Substitutions in a minibinder against a bacterial corrinoid adenosyltransferase

The binder covers a patch of bacterial corrinoid adenosyltransferase where helices meet loops. The helices present arginines, an aspartate and a phenylalanine. Beside them, one loop offers hydrophobic side chains and exposed backbone, and a stretch near the C terminus carries a tryptophan. All structures and binding outcomes here come from computation, and none has been measured.

Target sequence: MGASSTHGGDDGHTSVPGGGRLSKSHPRIEALGAVDELSAVIGLCRSHLENPELEASLRTIQQRLLILGSELAAEGDAVSRLPQRISAREVTELEEKLASTARRLPDLRAFVLSGGVPAAASLHVARTVCRRAERCVVRLHEETPLPGELRQYLNRLSDVLFAFARLVNQEAGVVDAEWRGSAET

Starting binder sequence: MSTPEKLMEAMLEAKQELNGGIGVTDLQEAAQIAFIGWVNSEDKDFYRAMLARAREIVEDMLKYNTYSPGVERALRRVLELISEVEAEL

Backbone model:
């Protein structure tokens, strides 16, 4: 796709499952866009990874994000037709991944300055995009109640991405930059 | 040690207690926000707003998660120090 795909007359609305049209700034559309962006950034992370275990984990996470996005998009009776949903099981998967990854890392003694090798840096970008997606889901929930597992999944995912960034730097022999606050000169 | 310095130390201690577990990114953000407020503390309204945001993050951690007594104690100490800084503004 080349240059801008503007219609010139795009009215800022888009269609959703359930047949309605919504403003592109509507909280549901913002949440969908944020989750789509998160998946794209995770794809960028995968392009930098040499660790097949982490690459496979991120691929699974992207599949879970498709499910989560479908849940965010569904409106009215369309929710009942979803073939899959994010449940406590998917949240537990992330909690277990976080725990197993943390056991492979040294004790965390200070705050981490985001950065390192390209894979780790991109994982930190994914982490921050994930946190923004979580805020979008919280905002949508205020207008349209959502299952708690959607927010929980994104919250745990940001912790997993943080742990993955640490692991990637460690595997590359790069020490994470640390910060202890200005009082620690 | 000034009260803002004690707050940052307590956040570091909570980070160490949490040790990369659930909420590690929440605490990282809360600490960054508290530090940003402190660096700009001549603007008391801004510092107060940053402390309120940091408080929200830590309160949500405690509300939505179950922690060991040590982690819980460390997070509650952070909340107490946030209140102490606010009282001095």
């Amino acid at each position: 796709m080349g240059a801008s795909s503007t219609h010139g007359g795009d009215d800022g609305h888009t269609s959703v499952p359930g047949g309605g049209r919504l403003s592109k700034s509507h909280p549901r559309i913002e949440a969908l866009g944020a989750v789509d962006e998160l998946s794209a950034v995770i794809g960028l992370c995968r392009s930098h990874l040499e660790n097949p275990e982490l690459e496979a984990s991120l691929r699974t996470i992207q599949q879970r994000l498709l499910i989560l996005g479908s849940e965010l998009a569904a409106e009215g009776d369309a929710v009942s037709r979803l073939p899959q949903r994010i449940s406590a099981r998917e949240v537990t998967e992330l909690e277990e991944k976080l725990a197993s990854t943390a056991r492979r890392l040294p004790d965390l003694r200070a705050f981490v300055l985001s950065g390192g090798v390209p894979a780790a840096a991109s994982l930190h970008v994914a982490r921050t995009v994930c946190r923004r997606a979580e805020r979008c889901v919280v905002r949508l929930h205020e207008e349209t109640p959502l299952p708690g597992e959607l927010r929980q999944y994104l919250n745990r995912l940001s912790d997993v991405l943080f742990a993955f960034a640490r692991l990637v730097n460690q595997e590359a022999g790069v020490v994470d930059a640390e910060w202890r606050g200005s009082a620690e000169t | 040690m000034s009260t803002p310095e004690k707050l940052m130390e307590a956040m570091l201690e909570a980070k160490q207690e949490l040790n990369g577990g659930i909420g590690v990114t929440d605490l990282q953000e809360a600490a960054q926000i508290a530090f940003i407020g402190w660096v700009n503390s001549e603007d008391k309204d801004f510092y107060r707003a940053m402390l309120a945001r940091a408080r929200e993050i830590v309160e949500d951690m405690l509300k939505y998660n179950t922690y060991s007594p040590g982690v819980e104690r460390a997070l509650r100490r952070v909340l107490e120090l946030i209140s102490e800084v606010e009282a001095e503004l």

Residues named with numbers up to 89 belong to the binder, and those with higher numbers belong to the target. The binder's first helix lies along the target loop from D107 to V112. A connecting loop leads into its second helix, which begins at the target's D159 and R131 and extends toward W179. Each mutant is made from the working design, the best so far, and compared with it. At first this is the starting binder.

The first mutant combines N19->G and G23->K in the connecting loop. N19 hydrogen bonds to the target's D107 and the backbone of L108, while the backbone of G23 hydrogen bonds to D159. Predicted affinity is far lower. The mutant has no reliable modelled placement, so its contacts cannot be read. Removing the asparagine's bonding group could loosen the loop, and lysine may not fit where glycine sits, but the two effects cannot be separated.

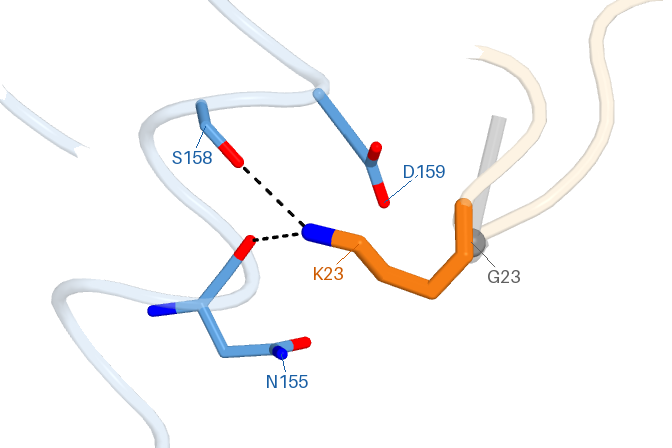
G23->K near target residues N155, S158 and D159, with the old side chain in gray, the new one in orange and the target's residues in blue. Each close-up shows one of several predicted models, with close polar atoms joined by dashes; some don't hold up in repeat predictions, and the text doesn't count them.

Q32->E changes a glutamine in the second helix that only grazes the target's W179. The mutant outperforms the starting binder in silico. The glutamate makes the same faint contact, so the contacts do not explain the gain, although extra negative charge may suit an arginine-rich surface. E32 enters the working design.

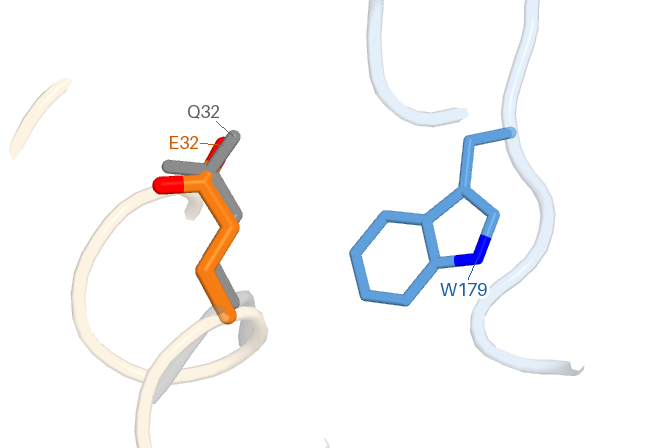
Q32->E beside the target's W179.

In the first helix, L12->E replaces a leucine that rests against the target's A110, F111 and R180. Predicted affinity is lower. E12 still reaches F111 and forms a salt bridge with R180, but leaves A110. Nearby, K15 gains hydrogen bonds to the target loop's backbone as Q16 loses its own. The new ion pair probably does not repay the cost of putting a charge against a hydrophobic surface, and leucine stays.

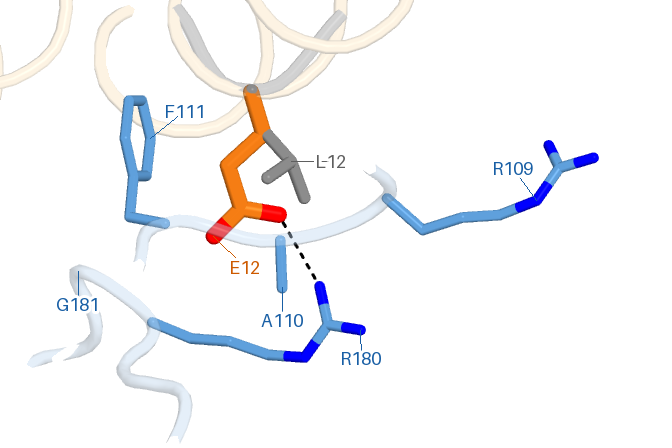
L12->E with target residues R109, A110, F111, R180 and G181.

Q28->L and E29->R alter neighbors in the second helix. Q28 lies against the target's F111 and hydrogen bonds to the backbone of V112, and E29 forms a salt bridge with R131. This mutant underperforms in silico by a wide margin, and its position on the target is too uncertain to describe. Leucine cannot make the glutamine's hydrogen bond, and arginine would bring a positive charge toward R131. Either could be responsible.

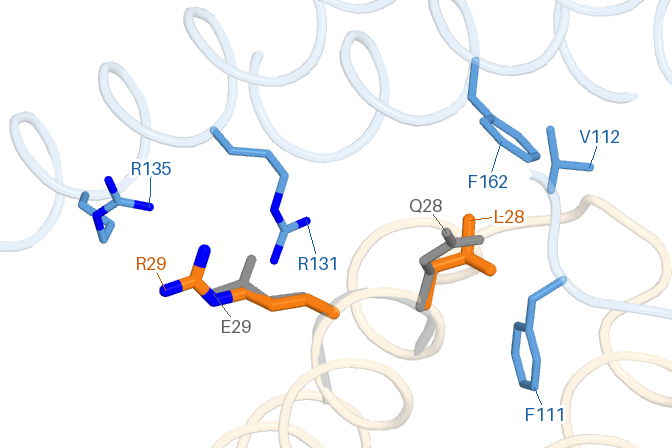
Q28->L and E29->R with target residues F111, V112, R131, R135 and F162.

Another mutant pairs D26->L with A31->V, also in the second helix. D26 forms a salt bridge with the target's R131 and a hydrogen bond with N155, though it sits near the similarly charged E134. A31 touches F111. Predicted affinity is much lower. V31 reaches both F111 and W179, but L26 merely leans on R131, and the neighboring T25 loses its hydrogen bond to R131 and its contact with F162. Disruption of this polar network is a likely cause, though the valine may contribute.

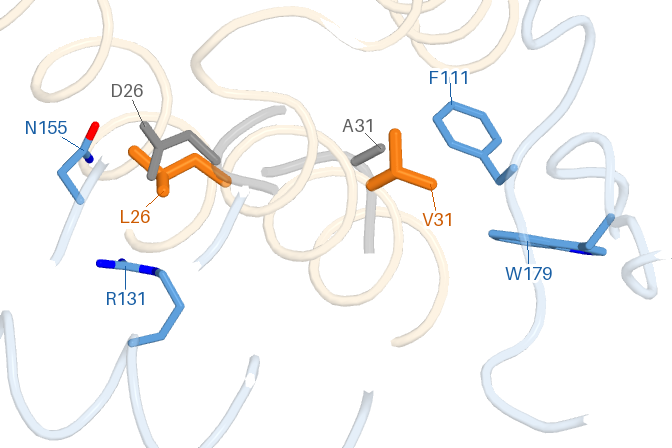
D26->L and A31->V with target residues F111, R131, N155 and W179.

Q28->E revisits the glutamine beside the target's F111 and V112, together with Y64->V, which replaces a third-helix tyrosine lying against R151. The pair underperforms in silico. E28 keeps the glutamine's contacts and adds F162. V64 only brushes R151 and Q152, while the binder's D60 gains a salt bridge to R151. The cost may come from placing a charge between aromatic rings, from losing the tyrosine's surface, or from both.

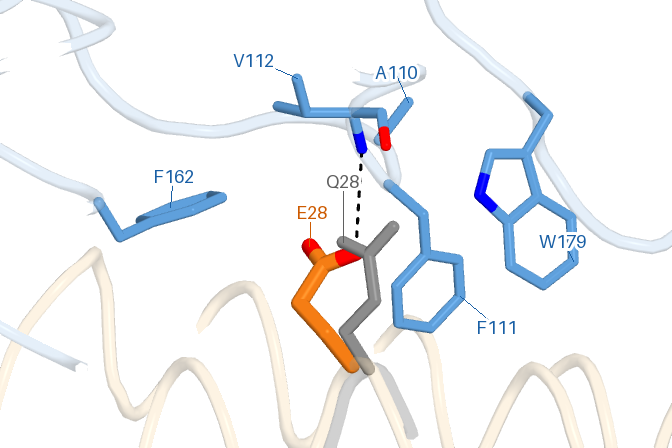
Q28->E with target residues A110, F111, V112, F162 and W179.

A31->L and F35->R come together along the second helix. The alanine touches the target's F111, and the phenylalanine spreads across W179, G181, S182 and A183. Predicted affinity is far lower for this combination. L31 makes only glancing contact with F111 and W179, and R35 retains W179 alone. L12 and K15 also lose F111, and Q28 loses its bond to V112. This suggests that the larger leucine pushes the target loop away, although the missing aromatic ring could matter too.

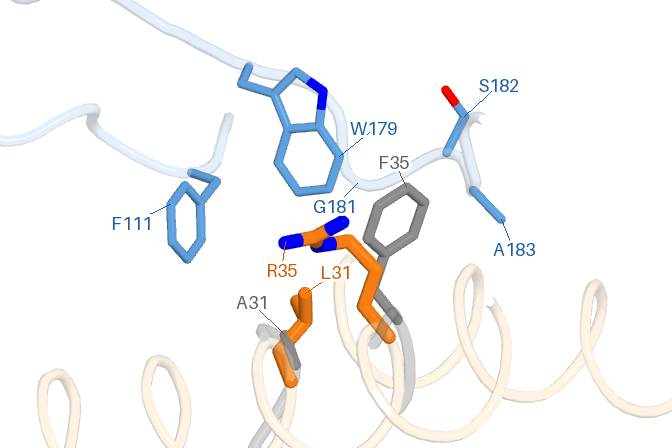
F35->R and A31->L with target residues F111, W179, G181, S182 and A183.

V24->S and F35->K affect separate parts of the second helix. V24 nestles against the target's D159 and F162 and bonds to D159 through its backbone, while F35 covers the stretch from W179 to A183. The mutant underperforms the working design in silico. S24 keeps the backbone bond and F162 but no longer rests against D159. K35 touches W179, G181 and T185 and hydrogen bonds to the backbone of S182 and T185, while L12 loses R180 and Q16 loses R109. The new polar bonds seem not to compensate for giving up hydrophobic side chains.

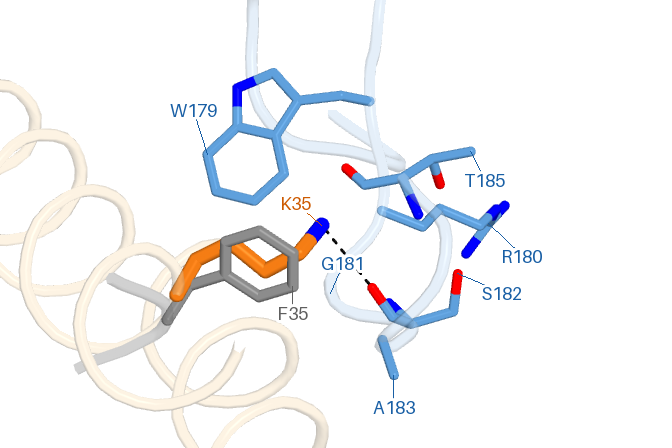
F35->K with target residues W179, R180, G181, S182, A183 and T185.

D26->N removes the charge from the aspartate that pairs with the target's R131 and bonds to N155, while nearly preserving its shape. Predicted affinity is lower. N26 keeps the bond to N155, but the salt bridge disappears and T25 loses its hold on R131, even as E29 gains a salt bridge to R135. Because this substitution stands alone, it suggests that the negative charge itself matters, perhaps by positioning R131 for T25.

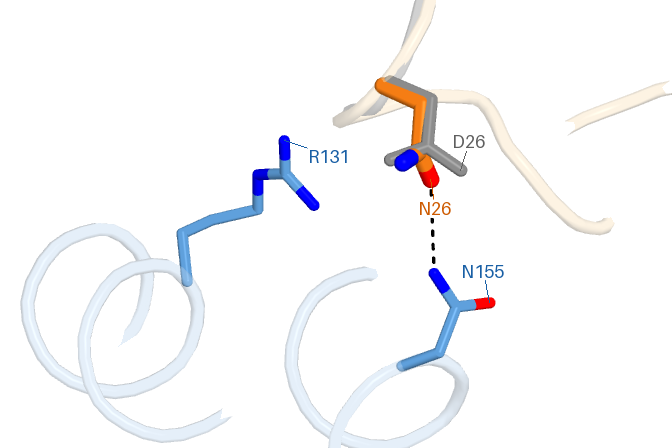
D26->N with target residues R131 and N155.

Q16->R changes a first-helix glutamine that lies along the target's R109 and hydrogen bonds to its backbone. Predicted affinity is about the same. R16 still touches R109, but lacks the hydrogen bond and approaches the positive R180. This position appears tolerant, and the working design keeps its glutamine.

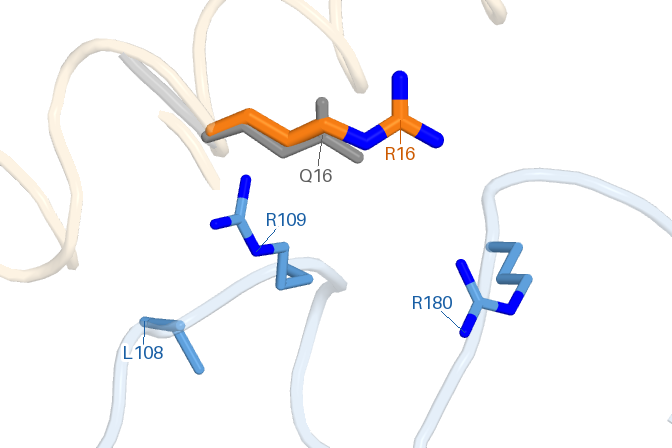
Q16->R with target residues L108, R109 and R180.

K15->F is paired with M50->Q. In the first helix, K15 lies across the target's L108, A110 and F111, whereas M50 in the third helix has no persistent target contact. The mutant outperforms the working design in silico by a large margin. F15 touches the same residues as the lysine, and Q50 also lacks steady contact. An aromatic ring plausibly covers this hydrophobic patch better, without bringing a charge to it. That makes F15 the likelier source of the gain, though neither substitution is tested alone. Both join E32 in the working design.

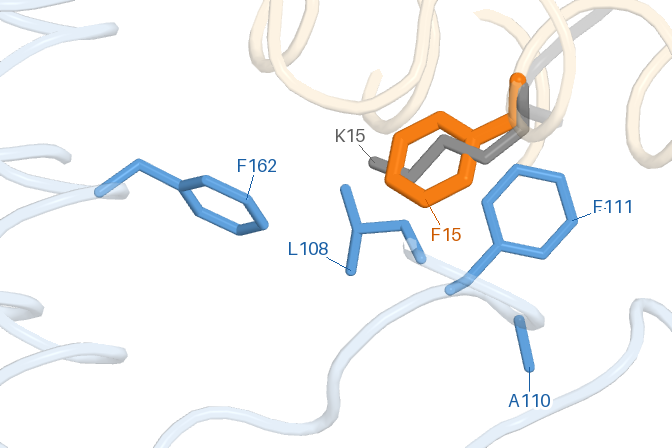
K15->F with target residues L108, A110, F111 and F162.

V24->W and D26->K return to the start of the second helix, where the valine touches the target's D159 and F162 and the aspartate binds R131 and N155. Predicted affinity is much lower. W24 keeps the valine's contacts and extends to L108, A163 and R166. K26 bonds to S158 and the backbone of N155, but places a positive charge beside R131, and T25 loses hydrogen bonds to R131 and S158. Charge reversal is a likely cause, consistent with the other variants at position 26, while the tryptophan's own effect is unresolved.

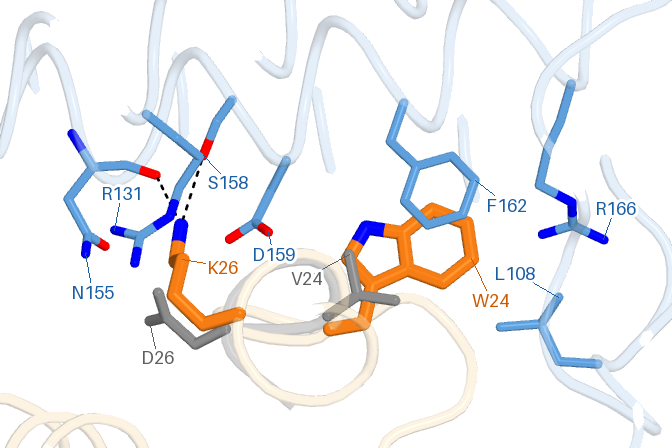
V24->W and D26->K with target residues L108, R131, N155, S158, D159, F162 and R166.

In the connecting loop, G20->P replaces a glycine that only skims the target's L98 and L108. It underperforms in silico. P20 gains contact with A102, but N19 loses its bond to the backbone of L108 and, farther away, F35 loses S182 and A183. Proline restricts backbone angles and may force the loop into a less suitable shape, so glycine stays.

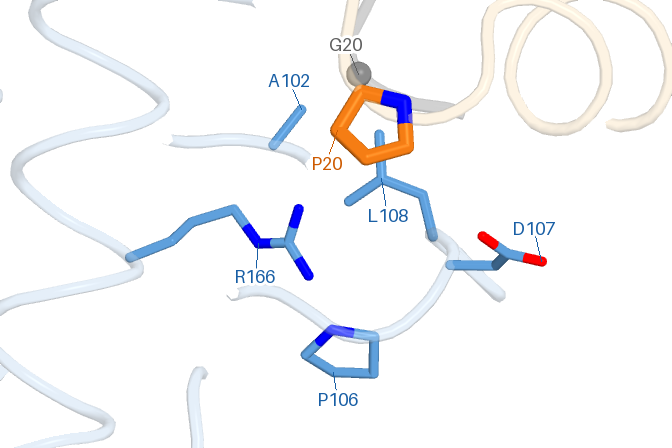
G20->P with target residues A102, P106, D107, L108 and R166.

Q16->R is tried with F35->Y, changing the glutamine bonded to the target's R109 backbone and the ring that covers W179 through A183. The mutant performs on a par with the working design in silico. R16 keeps the backbone bond here, again near R180. Y35 holds W179 and G181 but not S182 or A183, and the binder's W38 picks up A183. Keeping an aromatic ring against W179 may be enough. Neither substitution is carried forward.

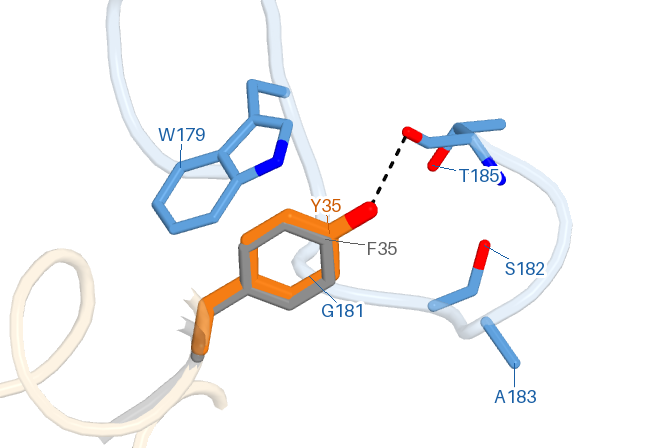
F35->Y with target residues W179, G181, S182, A183 and T185.

Q16->R also appears with G23->I. The glutamine contacts the target's R109, and the glycine's backbone bonds to D159. Predicted affinity is far lower. R16 behaves as it does alongside Y35, but I23 loses the backbone bond and sits only loosely by N155, R156 and D159. V24 no longer rests against D159, nor T25 against R131. Since Q16->R makes little difference elsewhere, the isoleucine is the probable cause. As the earlier lysine mutant also suggests, there may be no room for a bulky side chain here.

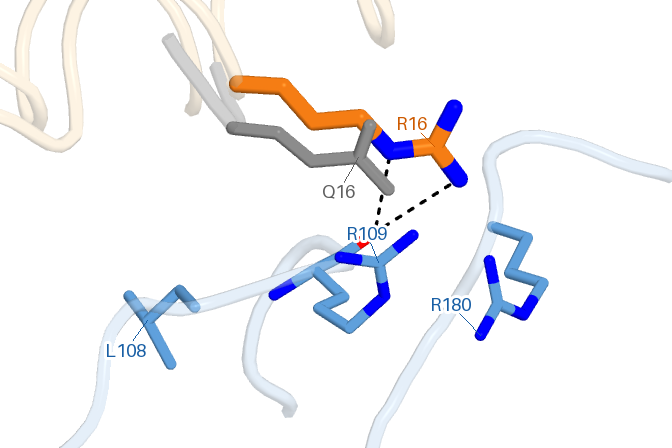
Q16->R with target residues L108, R109 and R180.

F35->W and Y64->E replace the ring covering the target's W179 through A183 and the ring against R151. Predicted affinity is essentially unchanged. W35 keeps W179 and hydrogen bonds to the backbone of S182, and E64 forms a salt bridge with R151. Each may be a fair exchange, or a gain at one site may hide a loss at the other. The working design stays as it is.

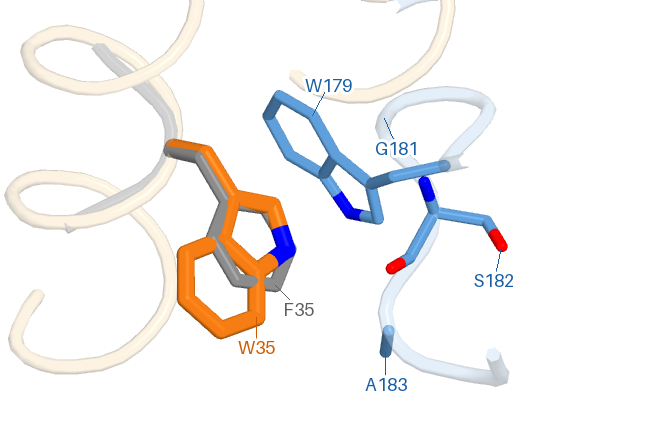
F35->W with target residues W179, G181, S182 and A183.

A31->S adds a hydroxyl to the alanine facing the target's F111. The mutant roughly matches the working design in silico and is not adopted. S31 maintains the contact. Together with the valine and leucine mutants, this suggests that small size matters more here than hydrophobicity, though those larger residues each come with a second substitution.

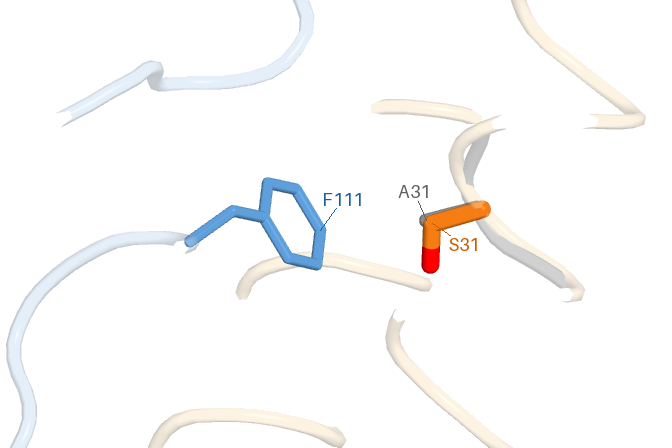
A31->S beside the target's F111.

The best design overall carries K15->F, Q32->E and M50->Q. Its predicted affinity is far higher than the starting binder's, and its interface is modelled with confidence.

Final binder sequence: MSTPEKLMEAMLEAFQELNGGIGVTDLQEAAEIAFIGWVNSEDKDFYRAQLARAREIVEDMLKYNTYSPGVERALRRVLELISEVEAEL

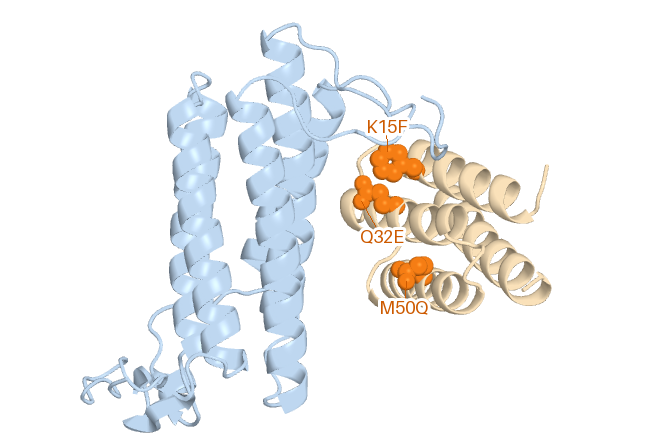
The whole final complex, with the target in pale blue, the binder in pale orange and side chains that differ from the start as orange spheres.

Against this target, the predictions favor hydrophobic cover for the loop around L108, A110 and F111, supplied by the binder's L12 and F15, with a small residue at position 31. N19 and Q28 complement that cover with hydrogen bonds to the loop's backbone. On the target's helices, they favor glycine at 23 and the backbone of V24 and T25 against D159, with T25 bonding to R131 and S158. An acidic residue at 26 is favored opposite R131, and E29 supplies a further salt bridge, although its role is not isolated.

Near W179, the predictions favor glutamate over glutamine at 32 and an aromatic ring at 35. Position 16 accepts arginine, and position 64 appears to accept glutamate. The substitutions to avoid are an acid at 12, proline at 20, bulk at 23 and loss of the negative charge at 26. On the weaker evidence of paired substitutions, the predictions also disfavor larger residues at 31, leucine or glutamate at 28, and positive charge at 29 or 35.